# Reading a nanobody interface, mutant by mutant

The target is a glutathione S-transferase domain-containing protein from Henriciella, possibly just one domain of it. The site combines helical surfaces with neighbouring loops.

Target sequence: MSDTRSKTMTKTDNTPIRAVLKLDCPFSLKFRIFVTEAGIADQFVFDVFEEGTRAYDEAKATLEKCAPEATFPAVETSPGTYMADSDTLIDHYAKAFSVDRKALPLLAYYEAGVFKAMTQMFQENREMKQKLEAA

Starting nanobody (VHH): QVQLQESGGGLVQAGGSLRLSCAASGTIFSDSDLGWYRQAPGKEREFVATIIDEDTTNYADSVKGRFTISRDNAKNTVYLQMNSLKPEDTAVYYCAVVPLDDPDNEYWGQGTQVTVSS

Structure prediction before any mutation:
Amino acid sequence: MSDTRSKTMTKTDNTPIRAVLKLDCPFSLKFRIFVTEAGIADQFVFDVFEEGTRAYDEAKATLEKCAPEATFPAVETSPGTYMADSDTLIDHYAKAFSVDRKALPLLAYYEAGVFKAMTQMFQENREMKQKLEAA
Amino acid sequence: QVQLQESGGGLVQAGGSLRLSCAASGTIFSDSDLGWYRQAPGKEREFVATIIDEDTTNYADSVKGRFTISRDNAKNTVYLQMNSLKPEDTAVYYCAVVPLDDPDNEYWGQGTQVTVSS
Repeated sequence: MSDTRSKTMTKTDNTPIRAVLKLDCPFSLKFRIFVTEAGIADQFVFDVFEEGTRAYDEAKATLEKCAPEATFPAVETSPGTYMADSDTLIDHYAKAFSVDRKALPLLAYYEAGVFKAMTQMFQENREMKQKLEAA
Repeated sequence: QVQLQESGGGLVQAGGSLRLSCAASGTIFSDSDLGWYRQAPGKEREFVATIIDEDTTNYADSVKGRFTISRDNAKNTVYLQMNSLKPEDTAVYYCAVVPLDDPDNEYWGQGTQVTVSS
């Protein structure tokens, strides 16, 4: 947290911010779209995990111990300490890098389009699963 | 871990209104489907309403037009405004938070009793 103040002032400030993402996660993609369109992706290193692999299982176990919730995306703000939730992360780094989140047309398009469609499908799938379990 | 606390239940006359609140601690609020469920005595738990954002809501047919789900991200709280209550709405109401990308990892509150007298 204390070291997320942003941009490099010296050589020692060149350490990239570690973000942990899930490959097929619309929330991870939302964060990656944001940092890329905001022009700050070069401040990050992205560790991308695929569900069903040992690496993913280990990353999720780390988040269960070290983050407020075991979800993706997450950012390691200090060794062993993570921040999570895609909008929390976006708002945090928009503030840190003086980015107007509302002035990012690709992020807005993603949020209004494919992202919204995918989250609606998640909700519908959950509703259908509940109907099948009740029958 | 996310912990959920429901409030706002009670006894109300038919035709009345109640507002349920569910406060969440340390949460994944924007990346989750938030919802209300209810269970009447001797019946299975049933879906009432869910919300992802203001534009992405879903309601059970039995409550459409009478109940409104909303969320306040700044307070980590989800609400259920229940109007035109009927005796059939009598149940324990549960709040749930379900990460959209990990739906088997559900978080549930302890429930709040709503009793609608005729």

All structures and outcomes here are computed, so each verdict on binding is a prediction rather than a measurement. Numbering is sequential along each chain, not by an antibody scheme. Substitutions are made in the binder, and each mutant is built on and compared with the incumbent, the best design so far.

## CDR3 and its neighbours

Problem: Binder Ile52 packs on target Thr119 and Gln123, while Asp101 forms a salt bridge with target Lys22 and rests on Cys25 and Phe27. Does p.Ile52Glu + p.Asp101Ser sacrifice predicted binding strength?

Solution: Yes, predicted strength falls. Glu52 only grazes its partners, and Ser101 keeps a backbone hydrogen bond to Lys22 without the salt bridge. Either loss could be responsible.

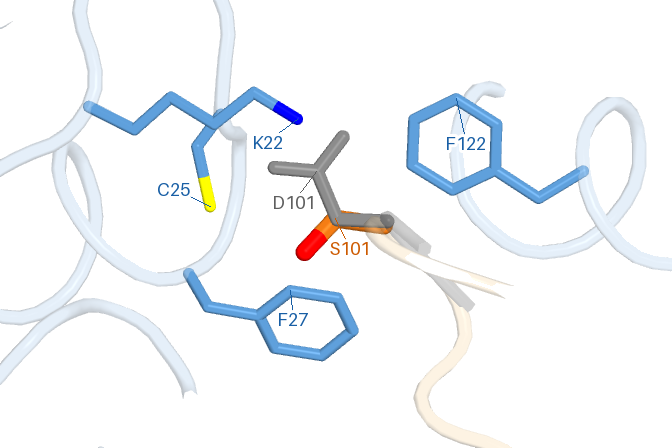
The p.Asp101Ser substitution near target Lys22, Cys25, Phe27 and Phe122, with the old side chain gray, the new one orange and target residues blue. Only one of the repeated predictions is pictured each time, with dashes for its possible hydrogen bonds; the text goes by what most predictions agree on, which may be fewer bonds.

Problem: Binder Thr56 grazes target Lys116, Gln120 and Gln123, and Asp101 pairs with Lys22. Would p.Thr56Val + p.Asp101Phe disrupt modelled binding?

Solution: Yes, modelled binding weakens. Val56 packs on Lys116 and Gln120, and Phe101 on target Pro26, Phe27 and Phe122. The salt bridge goes, but with so much new packing, the contacts do not settle the cause.

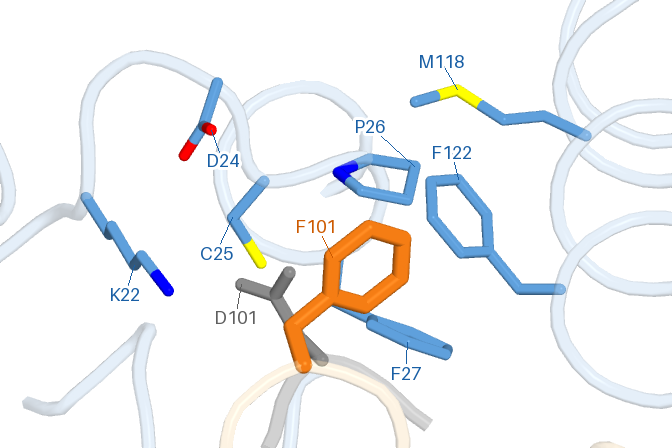
The p.Asp101Phe substitution among target Lys22, Pro26, Phe27 and Phe122.

Problem: Binder Asp101 and Asp104 form salt bridges with target Lys22 and Lys129, respectively. How would you rate p.Asp101Thr + p.Asp104Tyr for predicted binding?

Solution: Very harmful, most likely. No reliable bound arrangement emerges, perhaps because both charge pairs disappear together.

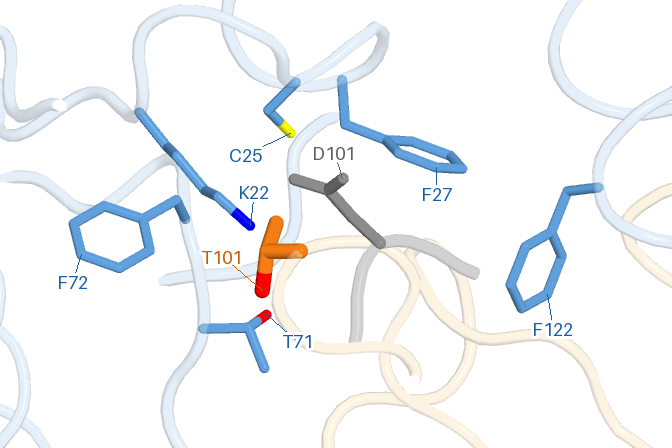
The p.Asp101Thr substitution near target Lys22, Cys25 and Phe27.

Problem: Binder Ile28 brushes target Asp85, Asp104 pairs with Lys129, and Glu106 with Arg126. Does p.Ile28Asn + p.Asp104Tyr + p.Glu106Trp leave the target more firmly bound in the model?

Solution: No, far less firmly, and the predicted placement is uncertain. Bulky aromatics probably cannot replace acids facing this basic patch. Both mutants containing Tyr104 fare badly, though neither isolates it.

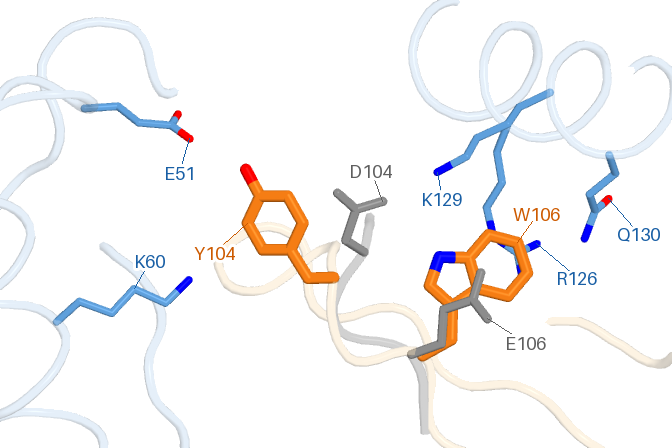
The p.Glu106Trp and p.Asp104Tyr substitutions, overlaid on the earlier design's pose, near target Arg126, Lys129 and Gln130.

Problem: Binder Ile28 brushes target Asp85, Leu100 lies against Phe27, Thr119 and Phe122, and Asp102 pairs with Lys60. Does p.Ile28Gly + p.Leu100Ala + p.Asp102Gln cost predicted strength?

Solution: No, predicted strength improves, and this mutant becomes the incumbent. Ala100 still touches both phenylalanines, Gln102 hydrogen-bonds to Lys60, and Gly28 makes only light contact. Binder Gln1 and Tyr37 gain hydrogen bonds to target Pro68 and Gln130. Smaller side chains may let the loops settle, but the credit is shared.

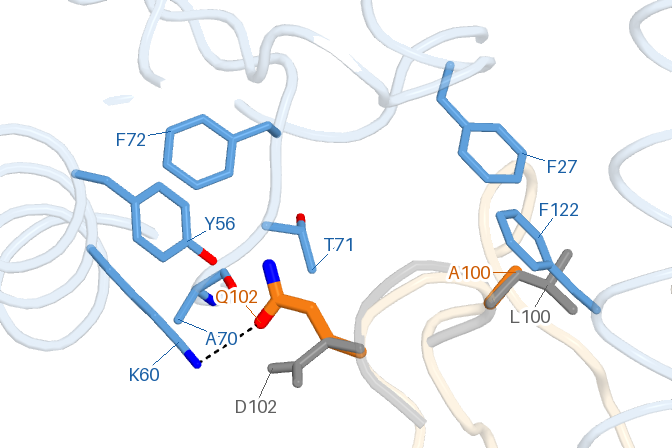
The p.Leu100Ala and p.Asp102Gln substitutions near target Phe27, Lys60 and Phe122.

Problem: Binder Pro99 rests on target Thr71, and Asp101 pairs with Lys22 while touching Cys25 and Phe122. Would p.Pro99Ile + p.Asp101Leu disturb predicted binding?

Solution: Yes, binding is predicted to weaken. Leu101 packs on target Pro26, Phe27 and Phe122, but Ile99 shifts to Glu69 and binder Ala100 loses Phe122. Proline's rigidity may help hold CDR3 in shape.

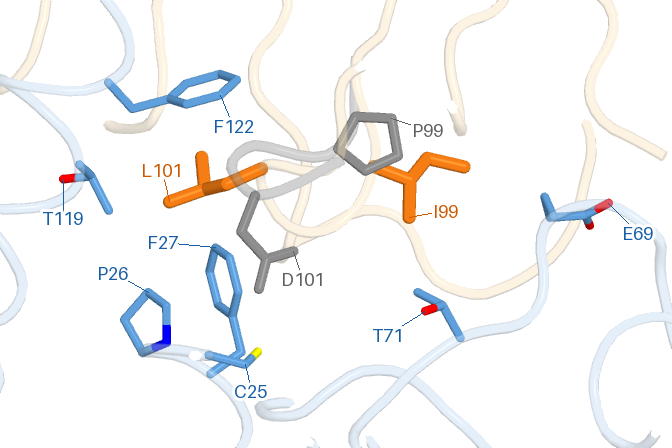
The p.Asp101Leu and p.Pro99Ile substitutions near target Pro26, Phe27, Glu69, Thr71 and Phe122.

## The CDR1 and CDR2 contacts

Problem: Binder Asp31 hydrogen-bonds to target Ser86, close to the like-charged Asp85, and Asp33 engages Gln123 and Arg126. How would you rate p.Asp31Ser + p.Asp33Lys for modelled binding?

Solution: Very harmful, most likely, with no trustworthy complex predicted. Lys33 would bring a positive charge toward Arg126, and Ser31 may not reproduce the bonds to Ser86.

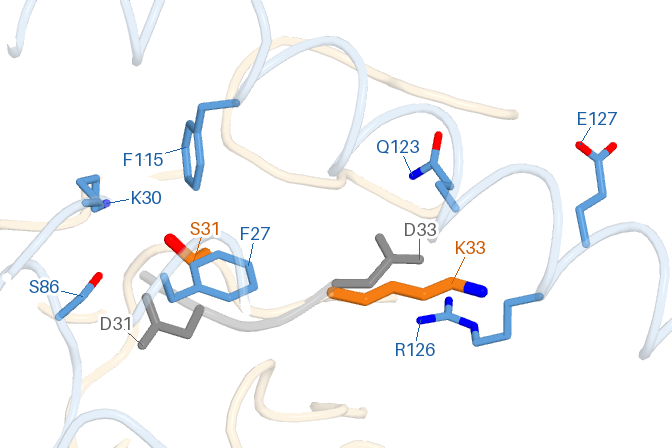
The p.Asp31Ser and p.Asp33Lys substitutions, overlaid on the earlier design's pose, near target Ser86, Gln123 and Arg126.

Problem: Binder Phe29 skims target Asp85, while Ser30 hydrogen-bonds to Asp85 and the Asp87 backbone. Is p.Phe29Val + p.Ser30Thr expected to hold the target more firmly?

Solution: No, it is expected to hold far less firmly, and its placement is unresolved. Both new side chains branch beside the backbone, which might distort this closely bonded stretch.

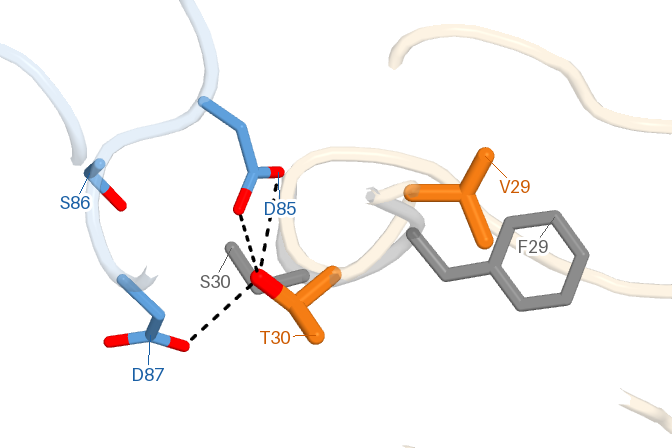
The p.Ser30Thr and p.Phe29Val substitutions beside target Asp85, Ser86 and Asp87.

Problem: Binder Ile52 packs on target Thr119 and Gln123, and Asn58 hydrogen-bonds to Glu127. Does p.Ile52His + p.Asn58Lys sacrifice computed strength?

Solution: Yes, computed strength drops. His52 hydrogen-bonds to Thr119 and Lys58 forms a salt bridge with Glu127, yet binder Asp33 and Thr50 lose their hydrogen bonds to Gln123. The new links apparently do not repay those losses.

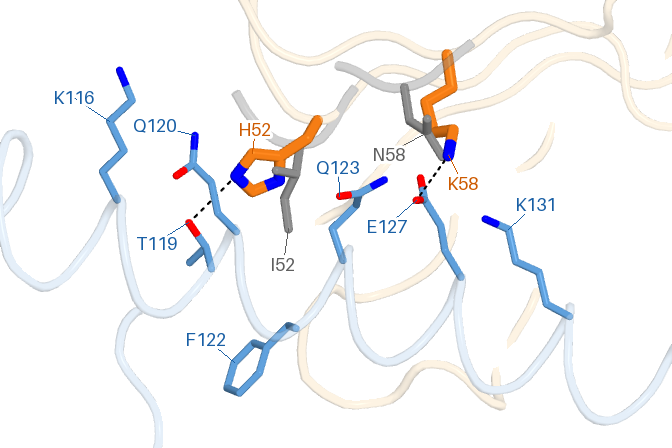
The p.Ile52His and p.Asn58Lys substitutions near target Thr119, Gln123 and Glu127.

## Across the central helical face

Problem: Binder Phe29 skims target Asp85, and Asp101 pairs with Lys22 beside Cys25 and Phe122. Would p.Phe29Leu + p.Asp101Phe disrupt predicted binding?

Solution: No, predicted binding is enhanced, and both substitutions carry forward. Leu29 makes a backbone hydrogen bond to Asp85. Phe101 bonds to Lys22 through its backbone and fills a hydrophobic patch of target Pro26, Phe27, Met118 and Phe122. Binder Gln102 gains contacts with target Thr71 and Phe72. Since Phe101 appeared earlier in a losing mutant, its value may depend on its surroundings.

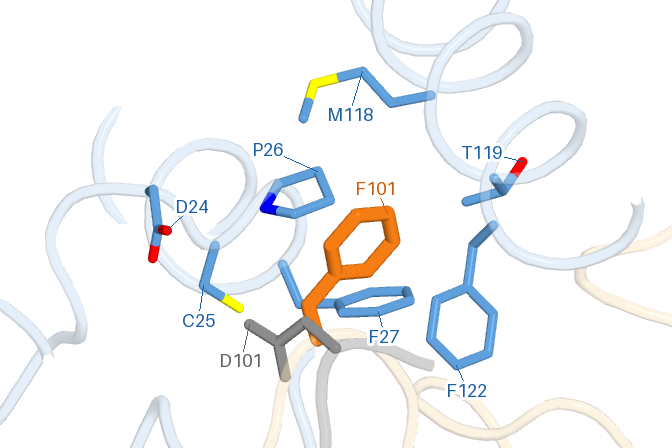
The p.Asp101Phe substitution among target Pro26, Phe27, Met118 and Phe122.

Problem: Binder Asn58 hydrogen-bonds to target Glu127, and Pro103 lies against Tyr56 and Lys60. How would you rate p.Asn58His + p.Pro103Ser for predicted binding?

Solution: Very harmful, most likely. Both replacements make only glancing contact, so losing a hydrogen bond and proline's packing together plausibly explains the fall.

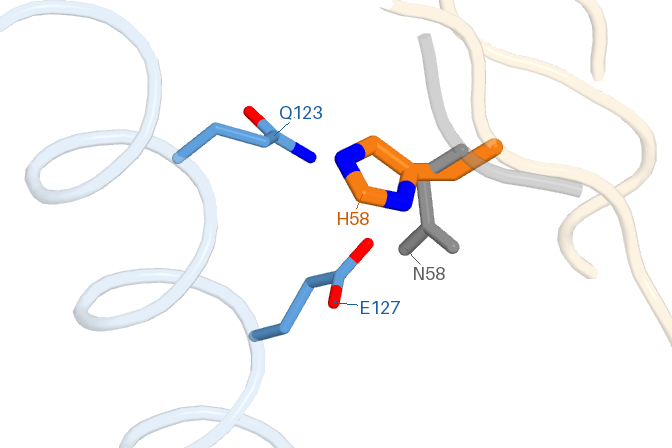
The p.Asn58His substitution near target Gln123 and Glu127.

Problem: Binder Gly26 skims target Pro68 and Glu69, Leu29 bonds to Asp85, and Pro103 rests on Tyr56 and Lys60. Does p.Gly26Ser + p.Leu29His + p.Pro103Tyr give a firmer modelled grip?

Solution: No, the modelled grip is far weaker. Ser26 changes little, His29 touches Asp85 without the backbone bond, and Tyr103 moves to target Ala70 and Thr71. Binder Ser30 also loses its bond to Asp85, suggesting that both CDR1 and CDR3 shift.

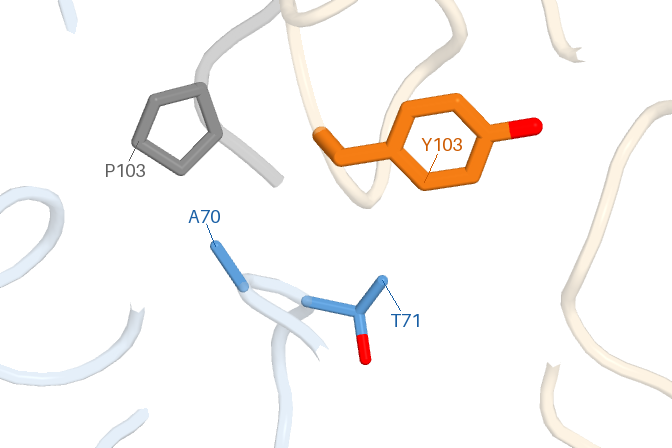
The p.Pro103Tyr substitution near target Ala70 and Thr71, with the old binder overlaid on the new pose.

Problem: Binder Asp33 touches target Phe122, hydrogen-bonds to Gln123 and pairs with Arg126, while Asn105 grazes Lys60. Does p.Asp33Glu + p.Asn105Arg sacrifice predicted strength?

Solution: No, predicted strength rises, making this the incumbent. Glu33 keeps the salt bridge and packing, though not the Gln123 hydrogen bond. Arg105 reaches the backbone of target Ala70, and binder Val2 bonds to Glu69. Anchoring this loop while retaining the charge pair may explain the gain.

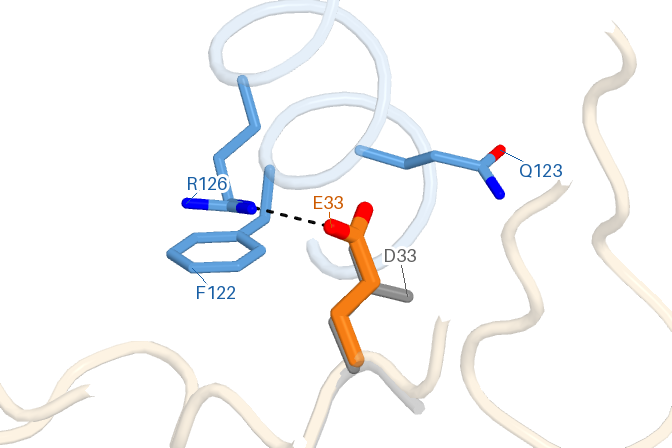
The p.Asp33Glu substitution near target Phe122, Gln123 and Arg126.

## CDR2 and the target helix

Problem: Binder Asp53 pairs with target Lys116 and hydrogen-bonds to Thr119, while Ala100 touches Phe27 and Phe122. Would p.Asp53Leu + p.Ala100Ile disrupt computed binding?

Solution: Yes, computed binding suffers greatly. Leu53 packs on target Phe115, Lys116 and Thr119 but cannot make either polar bond. Ile100 adds bulk without new partners and may crowd the site.

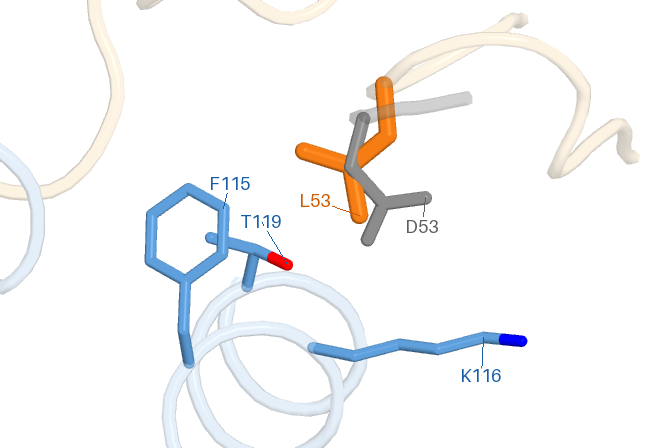
The p.Asp53Leu substitution near target Phe115, Lys116 and Thr119.

Problem: Binder Glu33 pairs with target Arg126, and Thr56 touches Gln120 and bonds through its backbone to Gln123. How would you rate p.Glu33Tyr + p.Thr56His for predicted binding?

Solution: Very harmful, most likely. Tyr33 bonds to the backbone of target Thr119 but gives up the salt bridge. His56 packs on Lys116 and Gln120 without the Gln123 bond, and binder Tyr37 and Thr50 lose hydrogen bonds too. The larger rings probably unsettle this polar network.

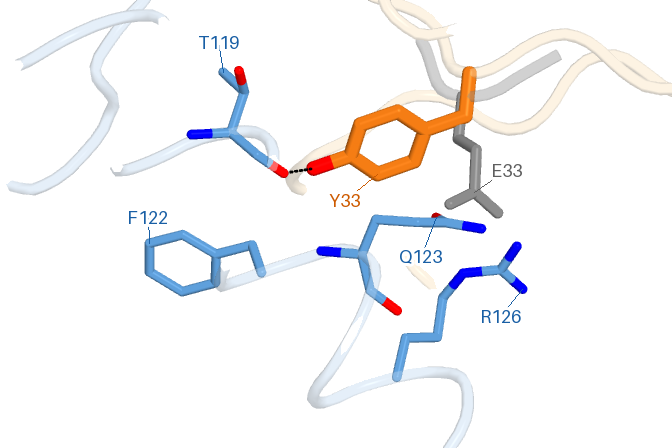
The p.Glu33Tyr substitution near target Thr119, Phe122, Gln123 and Arg126.

Problem: Binder Gly28 skims target Asp85, while Asn58 touches Gln123 and hydrogen-bonds to Glu127. Is p.Gly28Leu + p.Asn58Arg predicted to bind more firmly?

Solution: No, far less firmly in the model. Arg58 forms salt bridges with target Glu124 and Glu127, but Leu28 finds no stable partner, and binder Leu29 and Ser30 lose bonds to Asp85 and Asp87. Disturbing CDR1 may outweigh the added charge pairs.

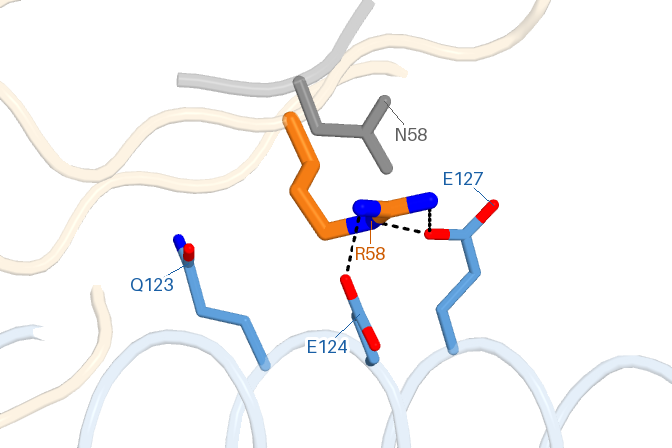
The p.Asn58Arg substitution near target Gln123, Glu124 and Glu127.

Problem: Binder Asp55 pairs with target Lys116, and Asn58 hydrogen-bonds to Glu127. Does p.Asp55Asn + p.Asn58Pro sacrifice modelled strength?

Solution: Yes, modelled strength falls sharply. Neutral Asn55 only brushes Lys116, and Pro58 only grazes target Gln123. Losing both polar links is the likely cause.

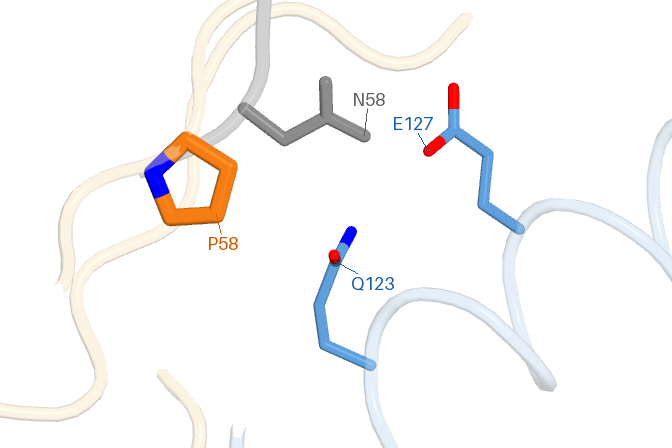
The p.Asn58Pro substitution near target Gln123 and Glu127.

## The whole interface

The best design carries p.Ile28Gly + p.Phe29Leu + p.Asp33Glu + p.Leu100Ala + p.Asp101Phe + p.Asp102Gln + p.Asn105Arg. It is predicted to bind far better than the starting nanobody, with a confidently modelled interface.

Final sequence: QVQLQESGGGLVQAGGSLRLSCAASGTGLSDSELGWYRQAPGKEREFVATIIDEDTTNYADSVKGRFTISRDNAKNTVYLQMNSLKPEDTAVYYCAVVPAFQPDREYWGQGTQVTVSS

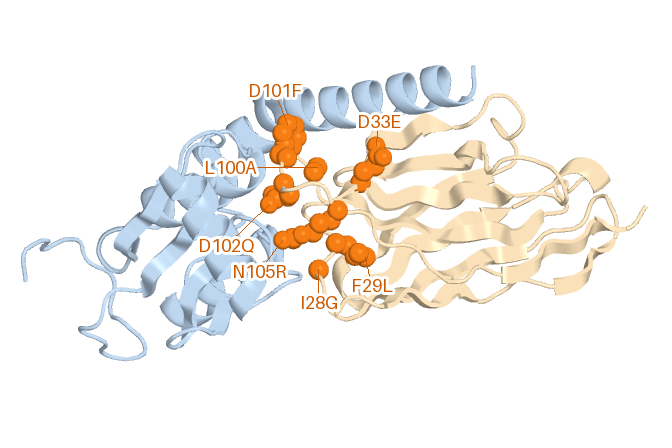
The final complex, with the target pale blue, the binder pale orange and side chains that differ from the start shown as orange spheres.

The predictions favor acids facing the target's basic residues: binder Asp53 and Asp55 at Lys116, and Glu33 and Glu106 at Arg126. Binder Thr50, Ile52, Thr56 and Asn58 surround target Gln123, with Asn58 also bonding to Glu127. Against the target's hydrophobic patch around Phe27 and Phe122, the favored pairing is a small Ala100 and an aromatic Phe101.

In CDR1, the predictions favor Gly28 and Leu29, with Ser30 and Asp31 hydrogen-bonding along target Asp85 to Asp87. In CDR3, they favor keeping Pro99 and Pro103, with polar Gln102 and Arg105 reaching the target backbone at Phe72 and Ala70.

These preferences come from combined substitutions, so each is an inference. The predictions argue against removing the acid at binder position 33, 53 or 55, placing tyrosine at 104, or replacing Asn58, even when the replacement gains a salt bridge.